Nanobody substitutions against a Bacillus methyltransferase

The target, a Bacillus methyltransferase or possibly one domain of it: MNKKSVNVKIGDSVQFRYRHDSSVTLIGSVVNVLTNTIIVDVSDSSNKIPGLENRQLVKLGQFKKICKQDLFLAQ

The starting binder, a nanobody (VHH): QLQLVESGGGLVQAGGSMRLSCAASSTGIIYAWGWHRQAPGKQRELVAKIIHKLTGYDDSVKGRFTISRDNTKNTVYLQMNSLKVEDTAVYYCAASPDIDTKFSYWGQGTQVTVSS

Here is the predicted structure of the unmutated complex.
Amino acid sequence: MNKKSVNVKIGDSVQFRYRHDSSVTLIGSVVNVLTNTIIVDVSDSSNKIPGLENRQLVKLGQFKKICKQDLFLAQ
Amino acid sequence: QLQLVESGGGLVQAGGSMRLSCAASSTGIIYAWGWHRQAPGKQRELVAKIIHKLTGYDDSVKGRFTISRDNTKNTVYLQMNSLKVEDTAVYYCAASPDIDTKFSYWGQGTQVTVSS
């Protein structure tokens, strides 16, 4: 995670590591932006991970914003 | 180990439509799906990609092909409309557990043949 994510808005797609299992990567939609955190809706994934709550609180610097440019990277 | 199985390929007339499906055998989270194709004598090329709610397409298929997914079925689809002879290729689905553009899992491929 790096500091480029500080420019984030409601509706953005973000990727971050699950707090209770860092081997799990989650992607969801930002539903709120707070002072030092964001709230992310991960309901797309909640039925695939037992105990996963639909809303996740994520600290600044601990998420990556997904941009349209990510779709066209060569690798 | 994630396994991907494509289906839906076959023979179709130019101007026709076809829908490809790709199902994952694992309950793991897949955040990036791609459809690639390889025509005889050509390199495999990315046709369409989906990450979360974002989709992208190769210019040769924009407006004709649509990628979509169903997370409850661990399945990705490619709807192909207005097919052209130059769309003839083996189509491969690919998947990644994150937004990295390097796909880690590949299907075995399904042949699509467009006849004039």
């Amino acid at each position: 995670m790096n500091k480029k994510s500080v420019n984030v808005k409601i509706g953005d797609s973000v990727q971050f590591r699950y707090r209770h299992d860092s081997s799990v990567t989650l992607i969801g939609s930002v539903v709120n932006v707070l002072t030092n955190t964001i709230i992310v809706d991960v309901s797309d994934s909640s039925n695939k991970i037992p105990g996963l709550e639909n809303r996740q609180l994520v600290k600044l610097g601990q998420f990556k914003k997904i941009c349209k440019q990510d779709l066209f990277l060569a690798q | 180990q994630l396994q991907l199985v494509e289906s839906g390929g076959g023979l179709v007339q130019a101007g026709g439509s076809m829908r490809l499906s790709c199902a994952a055998s694992s309950t793991g989270i897949i955040y990036a799906w791609g459809w690639h194709r390889q025509a005889p004598g050509k390199q495999r090329e990315l046709v369409a990609k989906i990450i979360h709610k974002l989709t992208g397409y190769d210019d040769s298929v924009k407006g004709r092909f649509t990628i979509s997914r169903d997370n409850t079925k661990n399945t990705v689809y490619l709807q192909m409309n207005s097919l052209k002879v130059e769309d003839t290729a083996v189509y491969y689905c690919a998947a990644s557990p994150d937004i990295d553009t390097k796909f880690s899992y590949w299907g075995q491929g399904t042949q699509v043949t467009v006849s004039s």

The site joins a strand surface, including target Ser13, Thr25 and Ile27, to a partly helical stretch around target Ile66 and Leu71. Of the nanobody's three binding loops, CDR1 lies against target Thr25, Ile27 and Ile49, while CDR2 and CDR3 reach both parts of the site.

Numbering is sequential along each chain and follows no antibody scheme. Target residues are marked as such; all others are the binder's. Each candidate is built on and compared with the template, the best design so far, and substitutions carry forward only where stated. All structures and binding effects here are computed predictions, and experiments might show something different.

Thr101 in CDR3 only grazes target Ala74. What does Thr101Ile do?

Prediction: The substitution is helpful, and this candidate becomes the template. Ile101 finds no steady partner, but Ile99 gains target Thr25 and Phe103 gains target Gln75, while Ile29 leaves target Ile49. The benefit may come indirectly, through the way CDR3 settles.

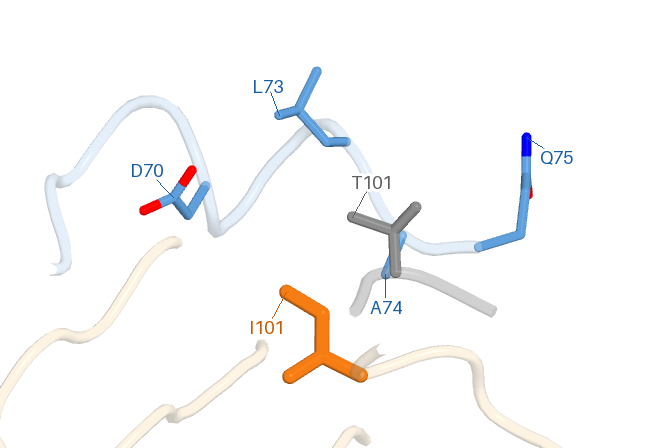
Thr101Ile, with the old side chain gray, the new one orange, and target Asp70, Leu73, Ala74 and Gln75 blue. Here and below, any dashes link polar atoms that lie close in one sampled model; a bond that most other predictions lack is treated as absent in the text.

Ile51 in CDR2 rests against target Ile66, Asp70 and Leu71. How does Ile51Tyr fare?

Prediction: It is harmful. Tyr51 hydrogen-bonds to target Gln15 and touches target Ile27, Ile66 and Leu71, while Phe103 loses target Gln75. A bulky ring may suit this largely nonpolar patch less well than isoleucine, despite the added bond.

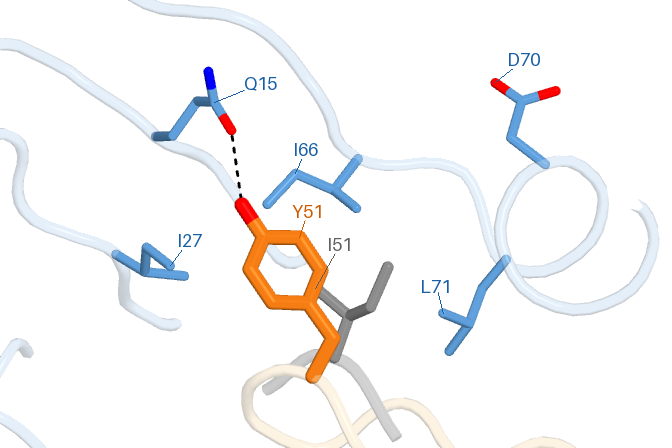
Ile51Tyr among target Gln15, Ile27, Ile66, Asp70 and Leu71.

What if Ile51Phe, at that same patch, is paired with Phe103Asn in CDR3, where Phe103 meets target Gln75?

Prediction: The pair is harmful. Phe51 touches target Ile27 and Ile66 but not target Leu71, Asn103 has no stable contact, and His52 no longer leans on target Ser13. Another poorly fitting ring at 51 is plausible, though either substitution could be responsible.

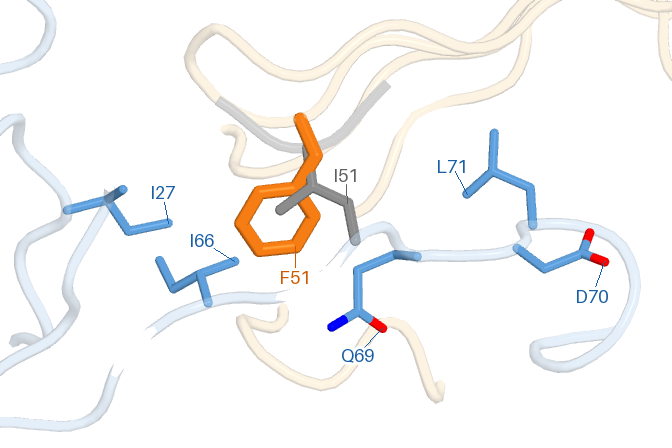
Ile51Phe with target Ile27, Ile66, Gln69, Asp70 and Leu71.

Ile99 in CDR3 lies against target Thr25. What follows from Ile99Tyr?

Prediction: The effect is harmful. Tyr99 still meets target Thr25, but Tyr31 loses both its packing and its hydrogen bond there, and Phe103 leaves target Gln75. The larger side chain probably crowds its CDR1 neighbor.

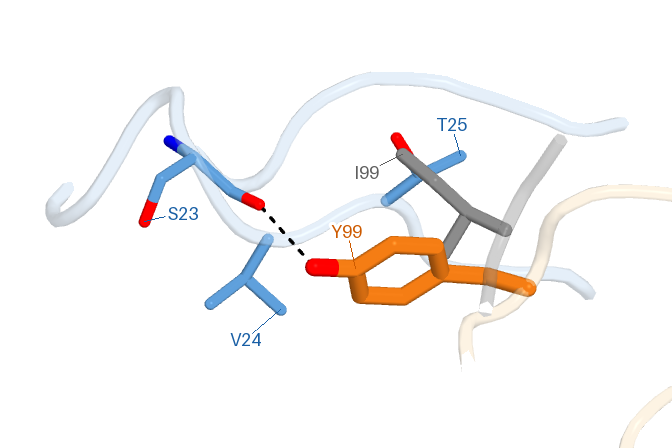
Ile99Tyr near target Ser23, Val24 and Thr25, with the old binder laid onto the new pose.

In CDR2, Leu54 nestles among target Ile66, Cys67, Lys68 and Leu71, and Gly56 brushes target Leu71. What happens with Leu54Asn and Gly56Glu?

Prediction: Together they are very harmful. The binder cannot be placed reliably, so its new contacts are unknown. Losing leucine's nonpolar surface is a likely cost, as is putting a charge beside target Leu71, but the effects cannot be separated.

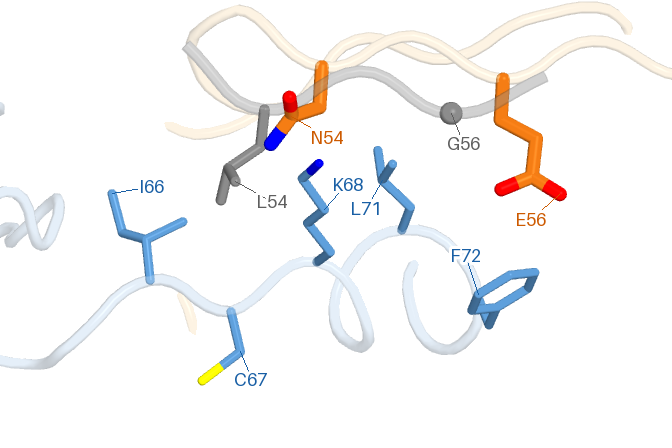
Leu54Asn and Gly56Glu with target Ile66, Cys67, Lys68, Leu71 and Phe72.

Ile29 in CDR1 touches target Lys48 in the template. Does Ile29Leu matter?

Prediction: Yes, it is harmful. Leu29 meets target Ile49 instead, and Phe103 loses target Gln75. Since the two side chains are the same size, branching may affect how this loop sits.

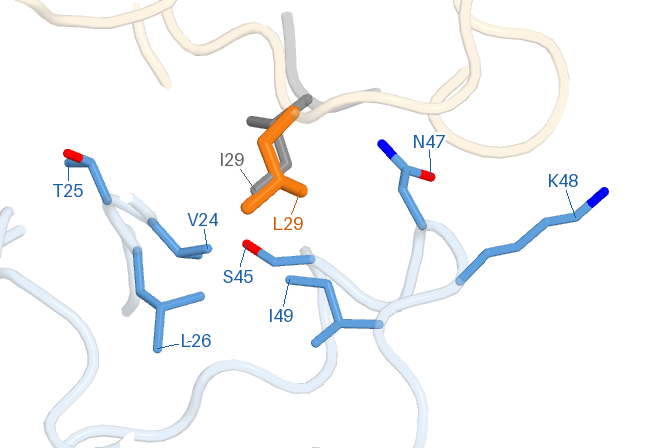
Ile29Leu near target Thr25, Asn47, Lys48 and Ile49.

Next door in CDR1, Gly28 is just within reach of target Lys48. What does Gly28Ala bring?

Prediction: Adding the methyl group is harmful. Ala28 has no lasting target contact. Elsewhere, Ile99 trades target Thr25 for target Ile66, Ile29 gains target Ile49, and Leu46 gains target Phe72. These shifts give no clear explanation, though the loop may need glycine's flexibility.

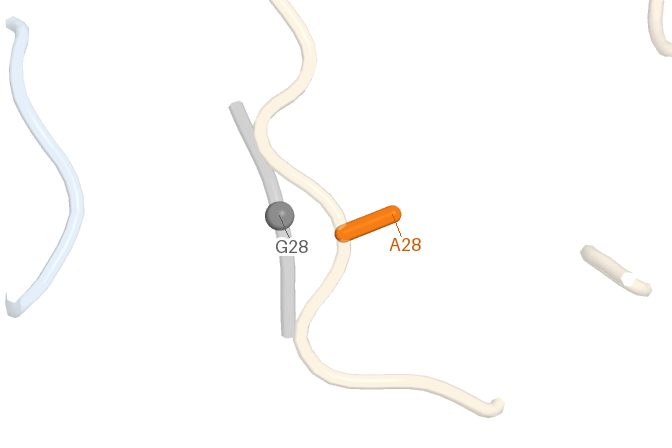
Gly28Ala, with no target residue close enough to draw.

Tyr31 in CDR1 covers target Thr25 and Ile27 and hydrogen-bonds to the backbone of target Thr25. How does Tyr31Phe fare together with Gly28Asp, at the glycine near target Lys48?

Prediction: This combination is harmful. Phe31 keeps the packing but lacks the hydroxyl for the bond, Asp28 only skims target Lys48, and Ile29 gains target Ile49. The missing bond, the missing glycine or both could account for the result.

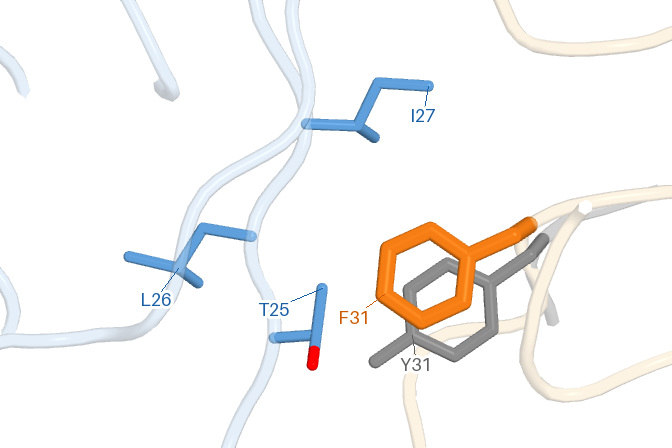
Tyr31Phe beside target Thr25, Leu26 and Ile27.

Lys49 in CDR2 leans on target Leu71. What is the effect of Lys49Ser?

Prediction: It is helpful, and Ser49 joins Ile101 in the template. Serine makes only faint contact with target Leu71, and Phe103 loses target Gln75, so the contacts do not explain the gain. Removing a long, charged side chain from a nonpolar surface may lower the cost of shedding water.

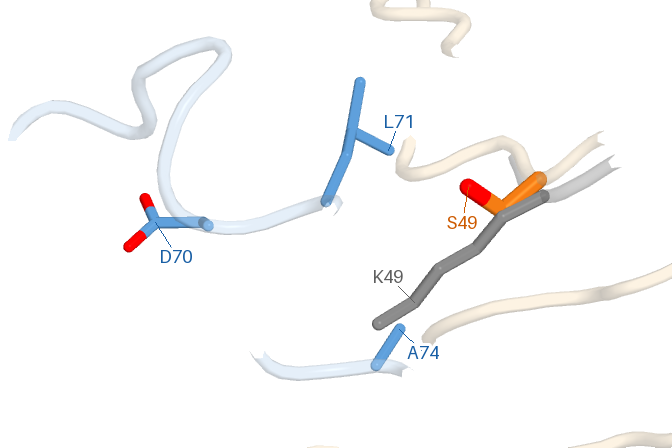
Lys49Ser near target Asp70, Leu71 and Ala74.

Thr55 in CDR2 hydrogen-bonds through its backbone to target Lys68. What comes of Thr55Glu?

Prediction: The change is harmless but brings no gain, so the template stays. Glu55 lacks that bond and only grazes target Leu71. A nearby opposite charge does not guarantee a salt bridge.

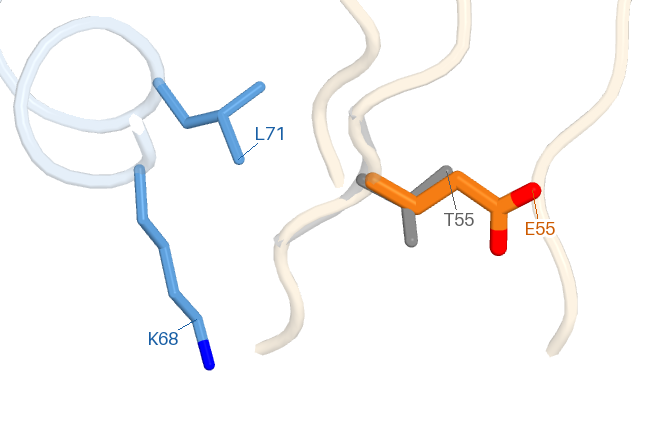
Thr55Glu beside target Lys68 and Leu71.

Tyr31 still lies on target Thr25 and Ile27, bonded to the former's backbone. What does Tyr31Phe do alone?

Prediction: Removing the hydroxyl is harmful. Phe31 retains only target Ile27. Ile99 also loses target Thr25, Ile29 loses target Lys48, and the salt bridge from framework Arg69 to target Asp44 disappears. The hydroxyl's bond probably helps position the wider interface.

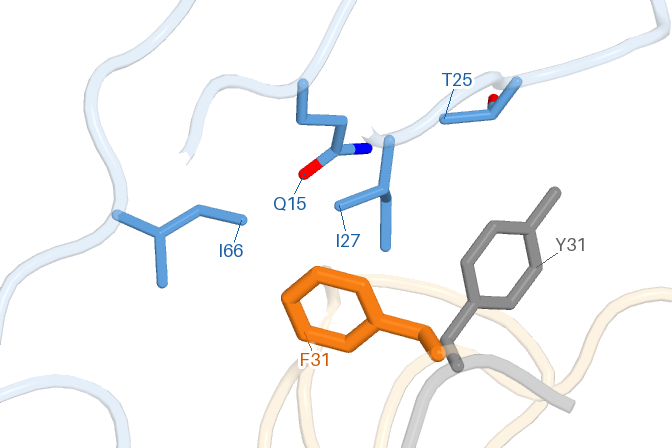
Tyr31Phe with target Gln15, Thr25, Ile27 and Ile66.

Ile50 in CDR2 has only marginal contact with target Leu71. How does the design respond to Ile50Tyr?

Prediction: This substitution is very harmful. Tyr50 is just as marginal, and the Arg69 salt bridge to target Asp44 is lost. Its direct contacts cannot explain so large an effect; isoleucine may support the shape of CDR2 from within.

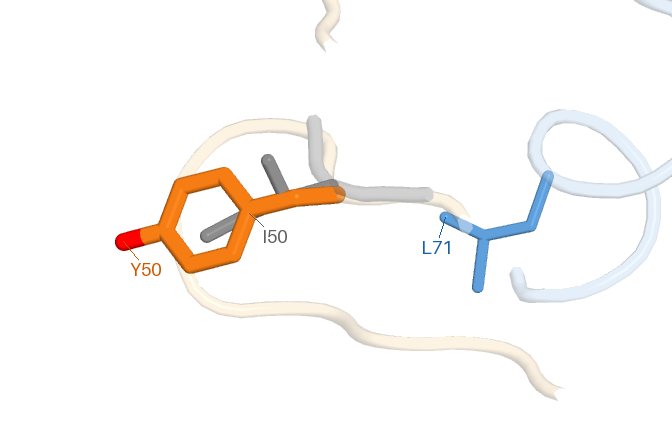
Ile50Tyr near target Leu71.

In CDR2, His52 hydrogen-bonds to target Ser13 and spreads over target Ser13, Ile27, Gly28 and Ser29, while Ser49 skims target Leu71. What about Ser49Gly with His52Ala?

Prediction: The two together are harmful. Ala52 keeps only target Ile27, and Gly49 remains peripheral. Leu54 gains target Ser13, and Ile51 trades target Asp70 for target Ile27. Losing histidine's ring and bond is a plausible cause, although glycine may contribute.

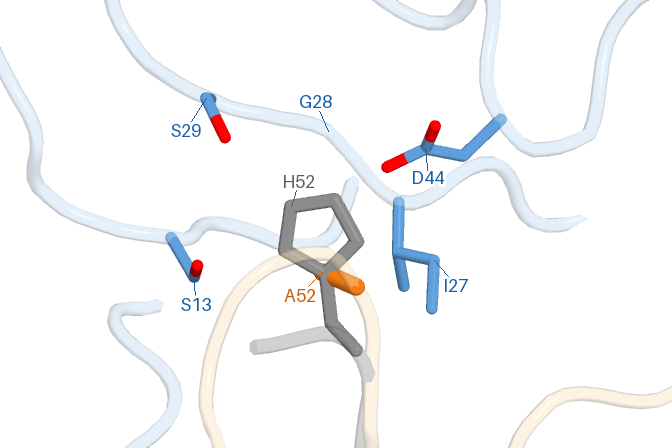
His52Ala with target Ser13, Ile27, Gly28, Ser29 and Asp44.

What happens when Thr55Arg puts a positive charge on the residue whose backbone bonds to target Lys68?

Prediction: Arginine is harmless, leaving the candidate about level and the template unchanged. Arg55 loses the bond and only brushes target Lys68 and Leu71. Tolerance of either charge suggests that this side chain faces mostly water.

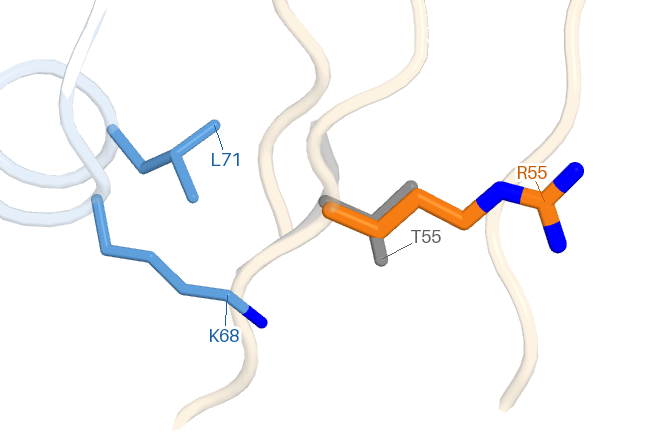
Thr55Arg beside target Lys68 and Leu71.

With Thr55 bonded to target Lys68 and Gly56 scarcely reaching target Leu71, what do Thr55Asp and Gly56Ile do?

Prediction: The pair is helpful, and both enter the template. Asp55 keeps the backbone bond, while Ile56 settles against target Lys68, Leu71 and Phe72. Ile101 gains target Asp70 and Leu71, and Ile51 trades target Asp70 for target Ile27. Filling nonpolar space at 56 is a plausible reason, but neither substitution is tested alone.

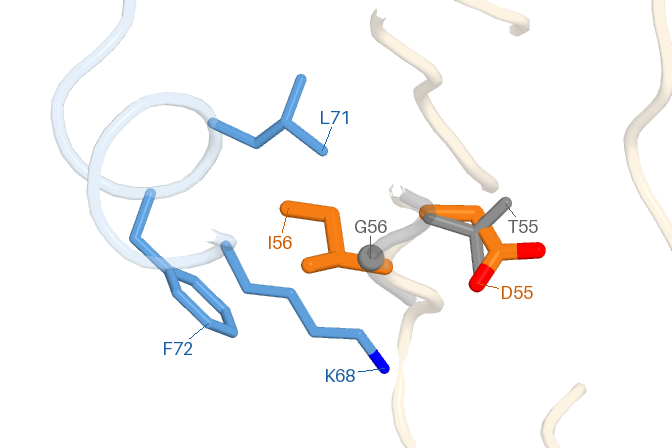
Thr55Asp and Gly56Ile with target Lys68, Leu71 and Phe72.

Ile51 now meets target Ile27, Ile66 and Leu71, and Ile56 meets target Lys68, Leu71 and Phe72. How do Ile51Leu and Ile56Leu compare?

Prediction: Swapping both is harmful. Leu51 loses target Ile27, Leu56 and Leu54 lose target Lys68, and Ile101 loses target Asp70 and Leu71. New contacts from Ser49 and Phe103 apparently do not compensate. Shape seems to matter beyond hydrophobicity at one or both positions.

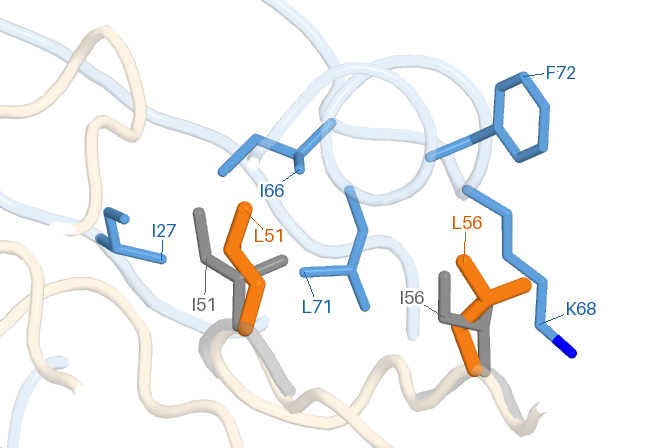
Ile51Leu and Ile56Leu among target Ile27, Ile66, Lys68, Leu71 and Phe72.

Ile101 now sits against target Asp70, Leu71 and Ala74, with a backbone-to-backbone hydrogen bond to target Gln75. What does the reversal Ile101Thr do?

Prediction: Going back is very harmful. Thr101 merely grazes target Ala74. Although Leu46 and Phe103 gain contacts nearby, Ile51 loses target Ile27, and Leu54 and Asp55 lose their hold on target Lys68. In this template, isoleucine's nonpolar bulk probably helps seat the target helix against CDR2.

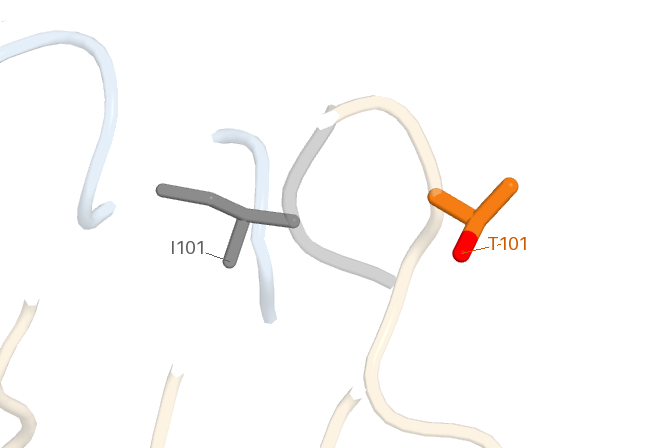
Ile101Thr, with the old binder laid onto the new pose and no target residue close enough to draw.

Tyr31 and Ile99 both cover target Thr25 and Ile27; Tyr31 also bonds to the target backbone, and Ile99 reaches target Gln15. What results from Tyr31Gln with Ile99Gln?

Prediction: The result is very harmful. Gln31 keeps the bond and touches target Ile27 but no longer covers target Thr25, which Gln99 hardly reaches. Ile101 also loses target Asp70. The bond seems insufficient without nonpolar packing around it, though each substitution's share is unknown.

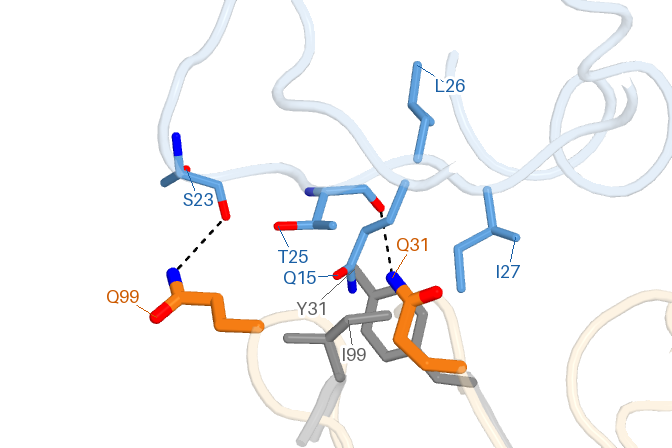
Tyr31Gln and Ile99Gln with target Gln15, Ser23, Thr25, Leu26 and Ile27.

The best design overall carries Lys49Ser, Thr55Asp, Gly56Ile and Thr101Ile. It is predicted to be far better than the start, and its interface is modelled with confidence.

Its sequence: QLQLVESGGGLVQAGGSMRLSCAASSTGIIYAWGWHRQAPGKQRELVASIIHKLDIYDDSVKGRFTISRDNTKNTVYLQMNSLKVEDTAVYYCAASPDIDIKFSYWGQGTQVTVSS

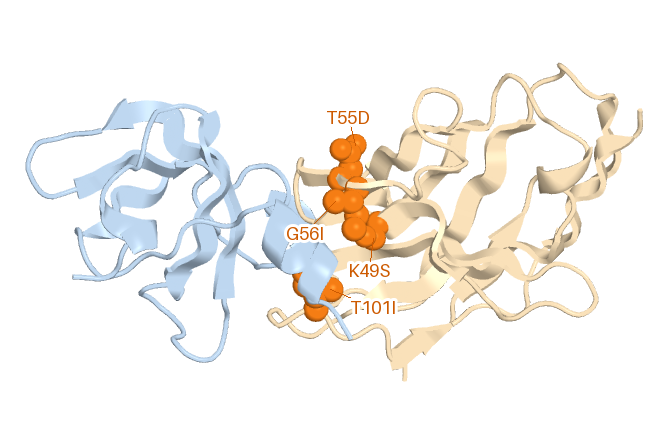
The final complex, with the target pale blue, the binder pale orange, and side chains that differ from the start as orange spheres.

Against this target, the predictions favor branched, nonpolar side chains along the stretch from target Ile66 to Ala74, supplied by Ile51, Leu54, Ile56 and Ile101. On the strands, they favor Ile99 alongside rings that both pack and hydrogen-bond: Tyr31 to the backbone of target Thr25, and probably His52 to target Ser13. Polar links complete the modelled interface, joining Lys53 to target Gly11 and framework Arg69, Thr72 and Asn74 to target Asp44, Asn47 and Lys48, respectively.

They also prefer serine to lysine at 49, accept either charge at 55, and favor keeping Gly28, Ile29 and Ile50. They argue against tyrosine at 50, 51 or 99 and against removing the hydroxyl at 31. On the evidence of paired substitutions only, they also disfavor leucines at 51 and 56, and polar replacements at 54 and 56 or at 31 and 99.